User: A lone phenylalanine stands out among the leucines, methionines and polar residues of a helical site on the Coat F domain-containing protein from Caldanaerobius. What suits a nanobody to this surface?

Target sequence: MTERELLVLQDQLSNEELLIKKFRSYANESSDPEIKDECNRIAQKHMNHFNMLMRHINSAAAQGQYGQGYMPQRMY

Starting nanobody: QVQLQESGGGLVQPGGSLRLSCAASGTISSIYLLGWYRQAPGKERELVASISRLGITLYAESVEGRFTISRDNVKNTLYLQMNSLKPEDTAMYYCRDIFRGSWGQGTQVTVSS

Folding the sequences together gives this model.
Amino acid sequence: MTERELLVLQDQLSNEELLIKKFRSYANESSDPEIKDECNRIAQKHMNHFNMLMRHINSAAAQGQYGQGYMPQRMY
Amino acid sequence: QVQLQESGGGLVQPGGSLRLSCAASGTISSIYLLGWYRQAPGKERELVASISRLGITLYAESVEGRFTISRDNVKNTLYLQMNSLKPEDTAMYYCRDIFRGSWGQGTQVTVSS
Repeated sequence: MTERELLVLQDQLSNEELLIKKFRSYANESSDPEIKDECNRIAQKHMNHFNMLMRHINSAAAQGQYGQGYMPQRMY
Repeated sequence: QVQLQESGGGLVQPGGSLRLSCAASGTISSIYLLGWYRQAPGKERELVASISRLGITLYAESVEGRFTISRDNVKNTLYLQMNSLKPEDTAMYYCRDIFRGSWGQGTQVTVSS
């Protein structure tokens, strides 16, 4: 996985997390049960996306596919 | 770049508990995604738990309900609370900045009767 691909993946994960927090906040602020339920459904959809992205990241990390540019000697 | 150092491993009986610590040399709040990995002899490293900057946690299925990851941005430390330990949890445990980190020396956890 290239450095560019890692940055894009981190950005995607961060965007999903922000959307989760945003829609949970909207649900908490709403007194309308229909709006509250819909905001929680949207948040859960983004949580599912977050989990899917994390599964790919964890699989690649376990196989050493990214971060392989790490050198064993000390670098500054 | 933030350096991370593991500690808190040891020998414990099945059903026991340990709390691993990961001390940071720099500001931990600048790291988006922190995680604990483990590697048992003859196996590949596997992610055990991760925590995002805003607090979303993920766990490997094998440890969910028994392990708890947390971060303390004031103390600049990442933790792994391990309860109900099993022999299959025996491994070298590593903390890491998941996107950018290098692998440290780790801390050994041994669960044996």

Model: Every structure and outcome here is computed by prediction, with none measured in a lab. Numbering runs sequentially along each chain, without an antibody scheme. Substitutions are always in the nanobody and build on the running best, initially the starting design, which has no reliable modelled placement on the target.

User: Is predicted binding diminished in the Y32I variant?

Model: No, it is about the same. In CDR1, Ile32 rests against the target's Gln10 and Leu13, but those contacts bring no clear advantage, so the starting design stays.

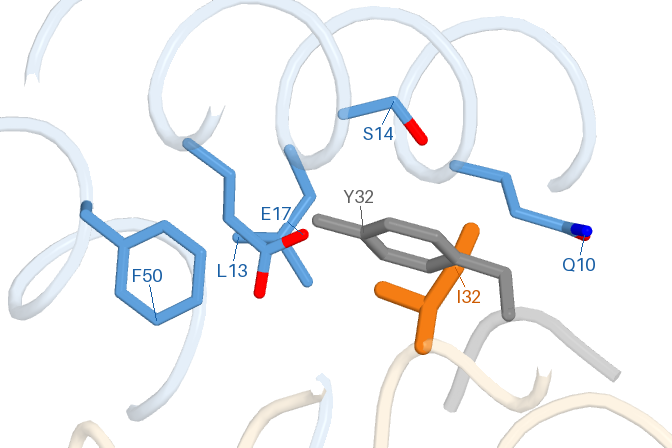
Y32I near target Gln10, Leu13 and Glu17, with the old side chain gray, the new one orange and target residues blue. The close-ups each come from a single predicted structure, whose polar contacts are dashed; the text follows the consensus of the predictions, so the two can differ.

User: In the model, do L33V and S52R together tighten or loosen the complex?

Model: They loosen it. CDR1 loses a little bulk and CDR2 gains a long, charged side chain, but neither design docks convincingly, so contacts cannot explain the drop.

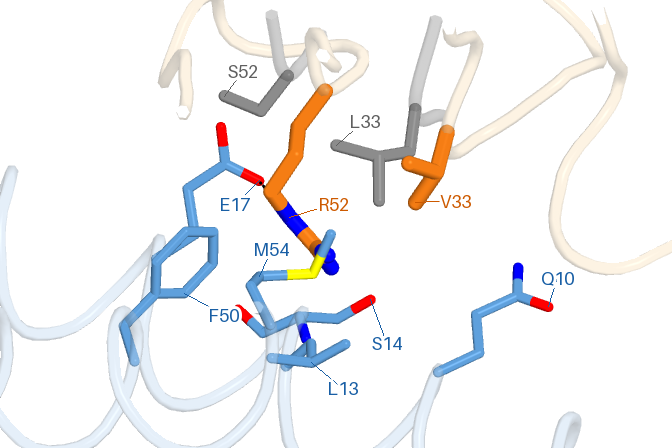
L33V and S52R with target Glu17, Phe50 and Met54.

User: Does S102V strengthen or weaken the predicted complex?

Model: Neither. Exchanging this CDR3 serine for a nonpolar valine leaves the placement uncertain, and it is not kept.

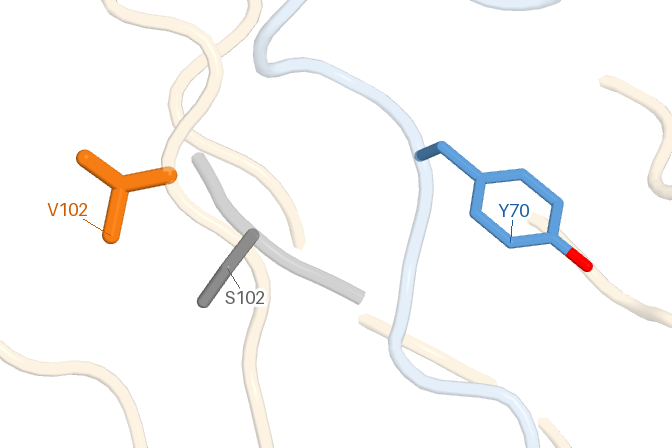
S102V with target Tyr70.

User: Claim: the I56L, F99L variant is a better predicted binder than the running best. Agree?

Model: Agree, and both substitutions carry forward. A defined interface appears. In CDR2, Leu56 lies against the target's Glu17, Met47 and Phe50, and its backbone hydrogen-bonds to Glu17. In CDR3, Leu99 nestles among the target's Leu6, Leu9, Gln10, Leu13 and Ile57. Leucine's shape plausibly suits both largely nonpolar patches, though neither substitution can be credited alone.

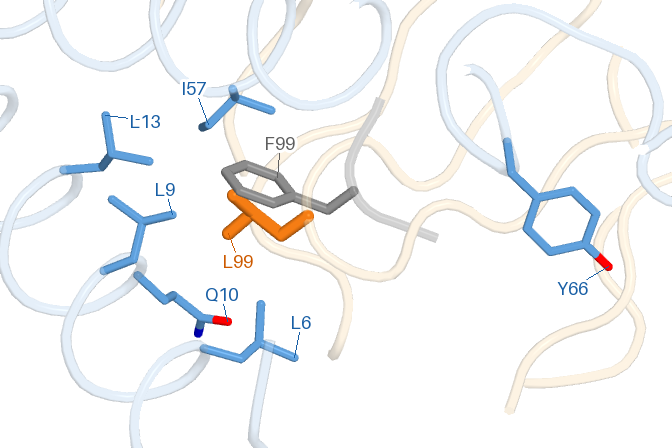
F99L among target Leu6, Leu9, Gln10, Leu13 and Ile57.

User: Is modelled binding diminished with L56R and R96Q?

Model: Yes, greatly, and the nanobody no longer docks reliably. Its Arg96 only grazed the target's Asn58, whereas Leu56 covered the target's Met47 and Phe50. Putting a charge on that oily patch is the likelier culprit, though the pair is not separated.

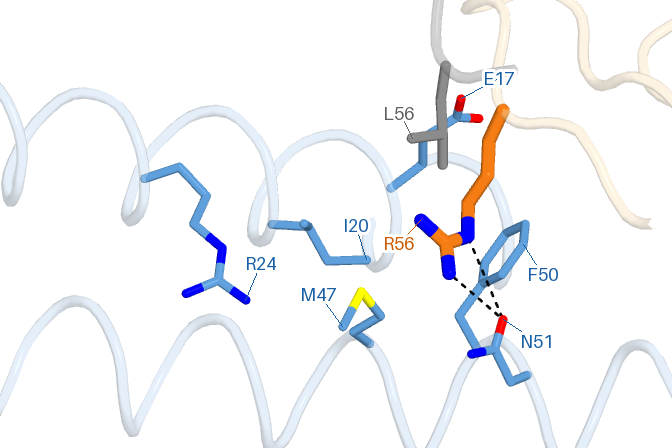
L56R with target Glu17, Met47 and Phe50.

User: Does L33T tighten or loosen the computed complex?

Model: It loosens it. Thr33 still meets the target's Met54, but the nanobody shifts, its Leu58 leaving the target's Phe50 and its Leu99 leaving the target's Leu9. The shorter, more polar threonine probably supports the surrounding packing less well.

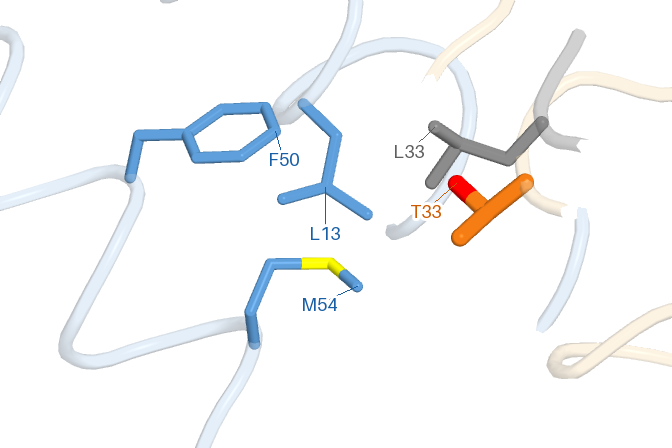
L33T with target Leu13, Phe50 and Met54.

User: Is G55F predicted to strengthen or weaken the complex?

Model: Neither, so glycine stays. The nanobody shifts, but Phe55 in CDR2 only brushes the target's Glu17, as Gly55 did. The ring apparently finds nothing useful to cover.

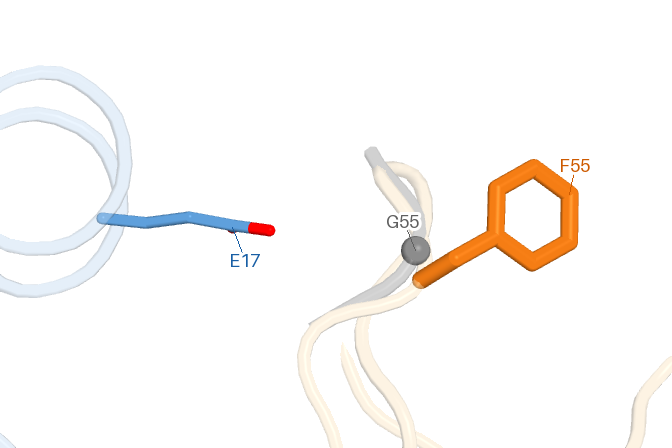
G55F beside target Glu17.

User: Claim: the L33V, R53P variant binds better than the running best in the model. Agree?

Model: Disagree; it is far worse, with no dependable placement. The nanobody's Leu33 had leaned on the target's Met54, while its Arg53 only skimmed the target's Gln10. Valine may be too short, or proline may distort CDR2.

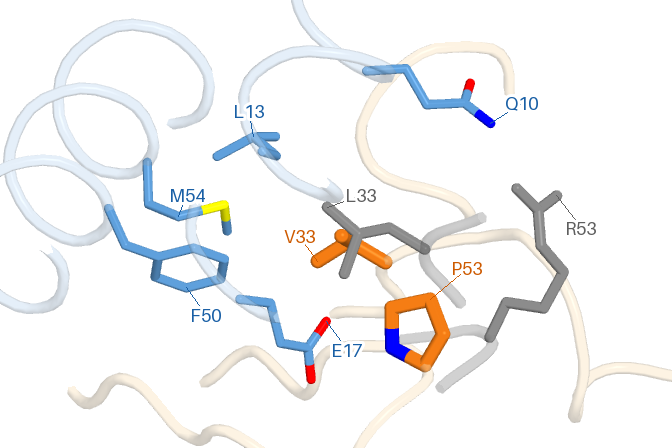
L33V and R53P with target Gln10, Glu17 and Met54.

User: Is predicted binding diminished by S52A and L54R?

Model: No, it is enhanced, and this becomes the running best. In CDR2, Ala52 gives up serine's hydrogen bond to the target's Glu17. Arg54 keeps leucine's contacts with the target's Glu17, Leu18 and Lys21 and its backbone bond to Lys21, adding a hydrogen bond to Ser14 and a backbone bond to Glu17. Arginine's long stem and polar tip seem suited to this mixed surface, though alanine may contribute too. The nanobody's Tyr32 and Gly55 also gain contacts with Glu17, and its Leu56 reaches the target's Ile20.

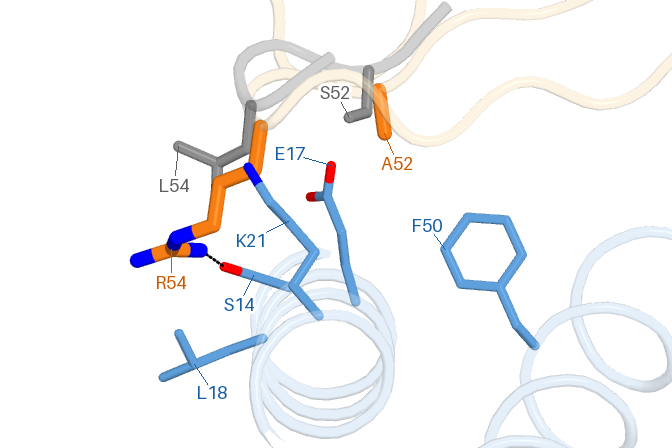
S52A and L54R with target Ser14, Glu17, Leu18 and Lys21.

User: Do L33F and L56V tighten or loosen the modelled complex?

Model: They loosen it sharply. Val56 keeps leucine's contacts, but Phe33 trades the target's Met54 for Gln10, Leu13 and Phe50. The nanobody shifts, and its Tyr32 loses hydrogen bonds to the target's Leu13 backbone and Glu17. The new ring may crowd its neighbour, although valine could share the blame.

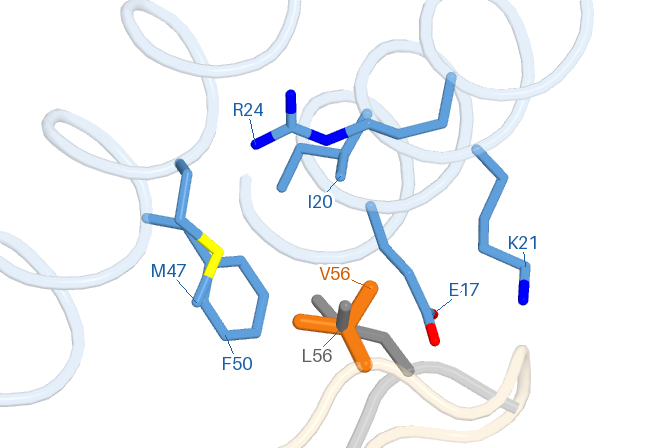
L56V with target Glu17, Ile20, Met47 and Phe50.

User: Do S50N and R96N strengthen or weaken the predicted complex?

Model: They weaken it. In CDR2, Asn50 presses on the target's Met54 and hydrogen-bonds to Asn58, while in CDR3, Asn96 loses arginine's faint contacts. The nanobody shifts, pulling its Leu58 off the target's Met47 and its Leu99 off Leu9 and Leu13. The new bond apparently cannot repay the lost nonpolar packing.

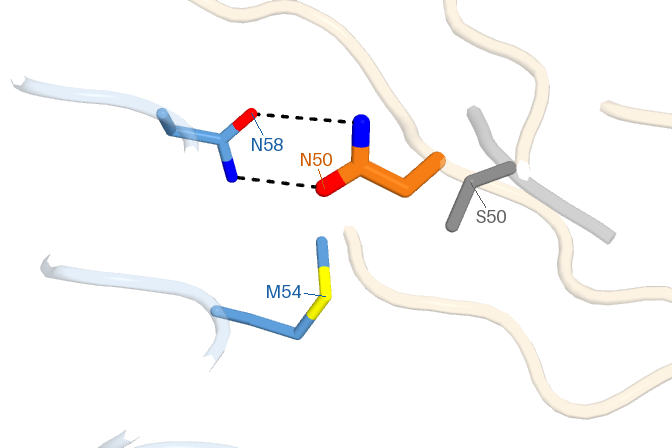
S50N with target Met54 and Asn58.

User: Claim: the Y32S, L99I variant is predicted to bind better than the running best. Agree?

Model: Disagree; it is much worse. The nanobody's Tyr32 lay along the target's Gln10, Leu13, Ser14 and Glu17, hydrogen-bonding to Glu17 and the helix backbone, whereas Ser32 scarcely reaches Gln10. Ile99, branching closer to its backbone than leucine, loses the target's Leu9 and Ile57. Either loss could matter.

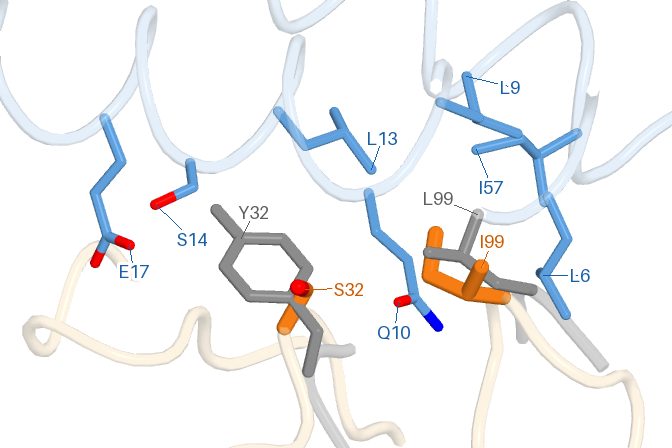
Y32S and L99I with target Leu9, Leu13, Glu17 and Ile57.

User: Is computed binding diminished in the I98K variant?

Model: No, it is about level, and isoleucine stays. In CDR3, Ile98 hardly meets the target's Met54 and Ile57, and Lys98 just grazes Asn58. Gains and losses elsewhere seem to cancel as the nanobody shifts, suggesting a tolerant, peripheral position.

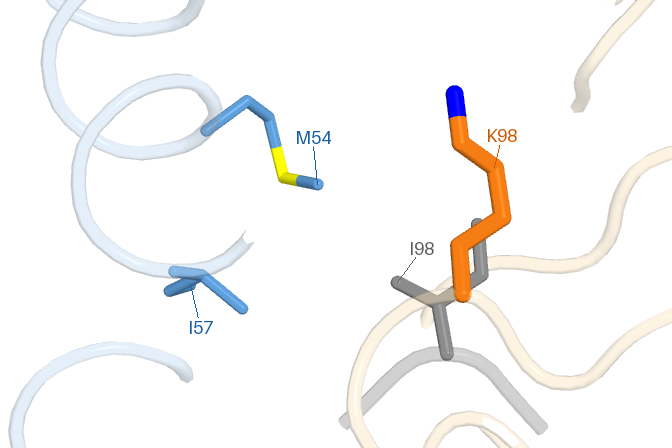
I98K with target Met54 and Ile57.

User: In the model, do A52H and R53S tighten or loosen the complex?

Model: They loosen it drastically, leaving no credible placement. Both CDR2 residues touched the target only lightly, so lost contacts explain little. Histidine may be too bulky for the space beside the target's Glu17 and Phe50, or Arg53 may help the nanobody indirectly.

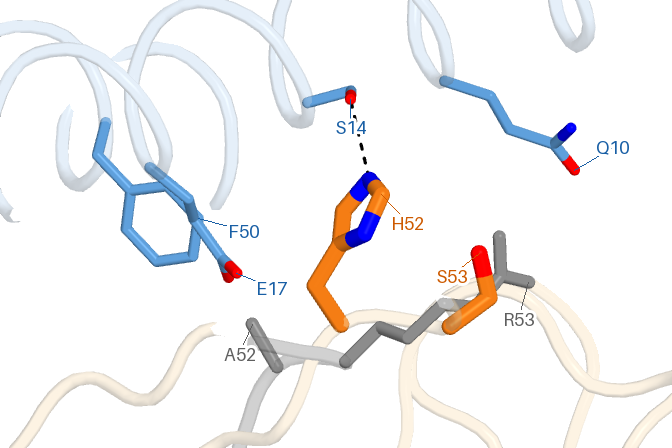
A52H and R53S with target Gln10, Glu17 and Phe50.

User: Are L58M and R96Y expected to strengthen or weaken the complex?

Model: They are expected to weaken it. In CDR2, Met58 keeps leucine's contacts with the target's Met47, Phe50 and Met54, while the nanobody's Tyr96 only brushes the target's Tyr66. The nanobody shifts and its Leu99 leaves the target's Leu9, but these small changes do not clearly explain the drop.

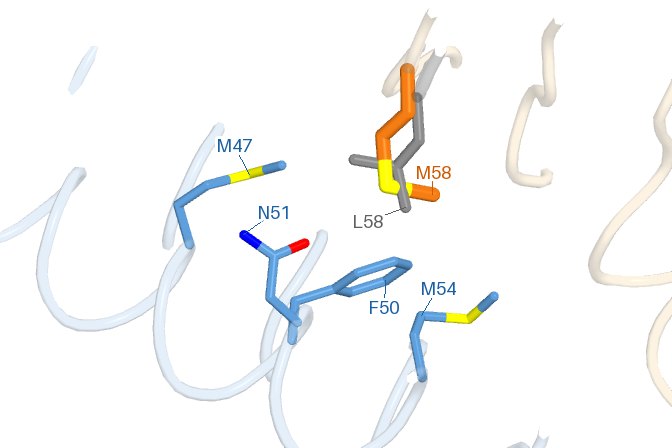
L58M with target Met47, Phe50 and Met54.

User: Claim: the T57E variant is a better predicted binder than the running best. Agree?

Model: Agree, and it carries forward. Like threonine, Glu57 in CDR2 only skims the target's Met47. The nanobody's Ala52 settles against the target's Glu17, while its Leu99 loses the target's Leu9. Direct contacts do not explain the gain; an effect on loop shape or overall charge is possible.

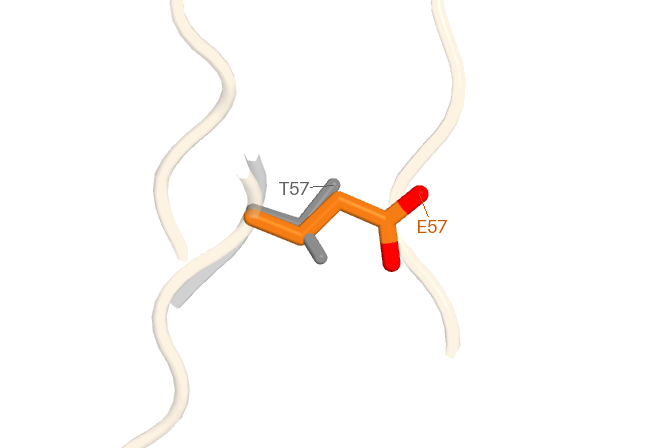
T57E, with no target residue close enough to be drawn.

User: Is predicted binding diminished with Y32I and L56M?

Model: Yes, severely. Met56 keeps leucine's contacts and adds the target's Met75, but Ile32 retains only the target's Gln10 and Leu13, without tyrosine's hydrogen bonds. The nanobody shifts, and its Arg54 loses a salt bridge to the target's Glu17. Losing tyrosine is the likelier cause, though unproven. Y32I alone may have been neutral earlier because there was no settled interface to disrupt.

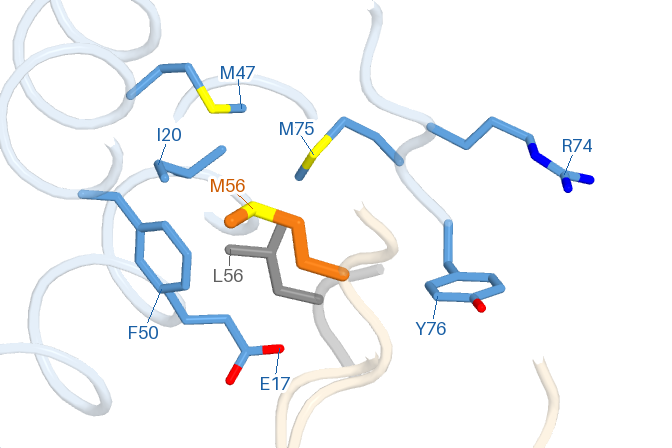
L56M with target Glu17, Ile20, Met47, Phe50 and Met75.

User: Which design comes out best overall?

Model: The one carrying S52A, L54R, I56L, T57E and F99L. It is predicted to bind far better than the start, with moderate confidence in the interface.

Final nanobody: QVQLQESGGGLVQPGGSLRLSCAASGTISSIYLLGWYRQAPGKERELVASIARRGLELYAESVEGRFTISRDNVKNTLYLQMNSLKPEDTAMYYCRDILRGSWGQGTQVTVSS

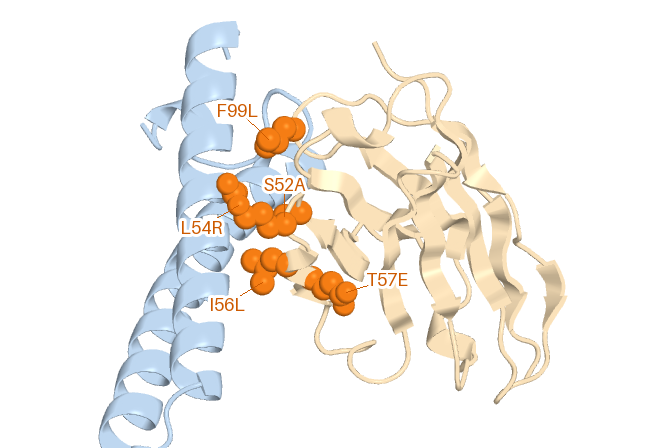
The final complex, target pale blue and nanobody pale orange, with side chains that differ from the start as orange spheres.

User: What does this target want from a binder?

Model: The predictions favor hydrogen bonding around the target's Glu17, alongside nonpolar packing. The nanobody's Tyr32 offers a ring and hydroxyl to the helix there, Arg54 supplies a long, positive side chain reaching Ser14 and Glu17, and the backbone of positions 54 to 56 adds further bonds.

Leucines at nanobody positions 33, 56 and 58 cover the target's Ile20, Met47, Phe50 and Met54, and Leu99 covers Gln10, Leu13 and Ile57. At the edges, the nanobody's Arg100 pairs with the target's Glu3, and framework Tyr37 hydrogen-bonds to the target's Asn58. The predictions also favor glutamate at nanobody position 57 and are consistent with a small residue at 52.

They disfavor threonine at position 33. With less certainty, because those substitutions came in pairs, they argue against removing Tyr32, putting charge at 56, adding bulk at 33 or 52, and replacing Arg53 or Arg96.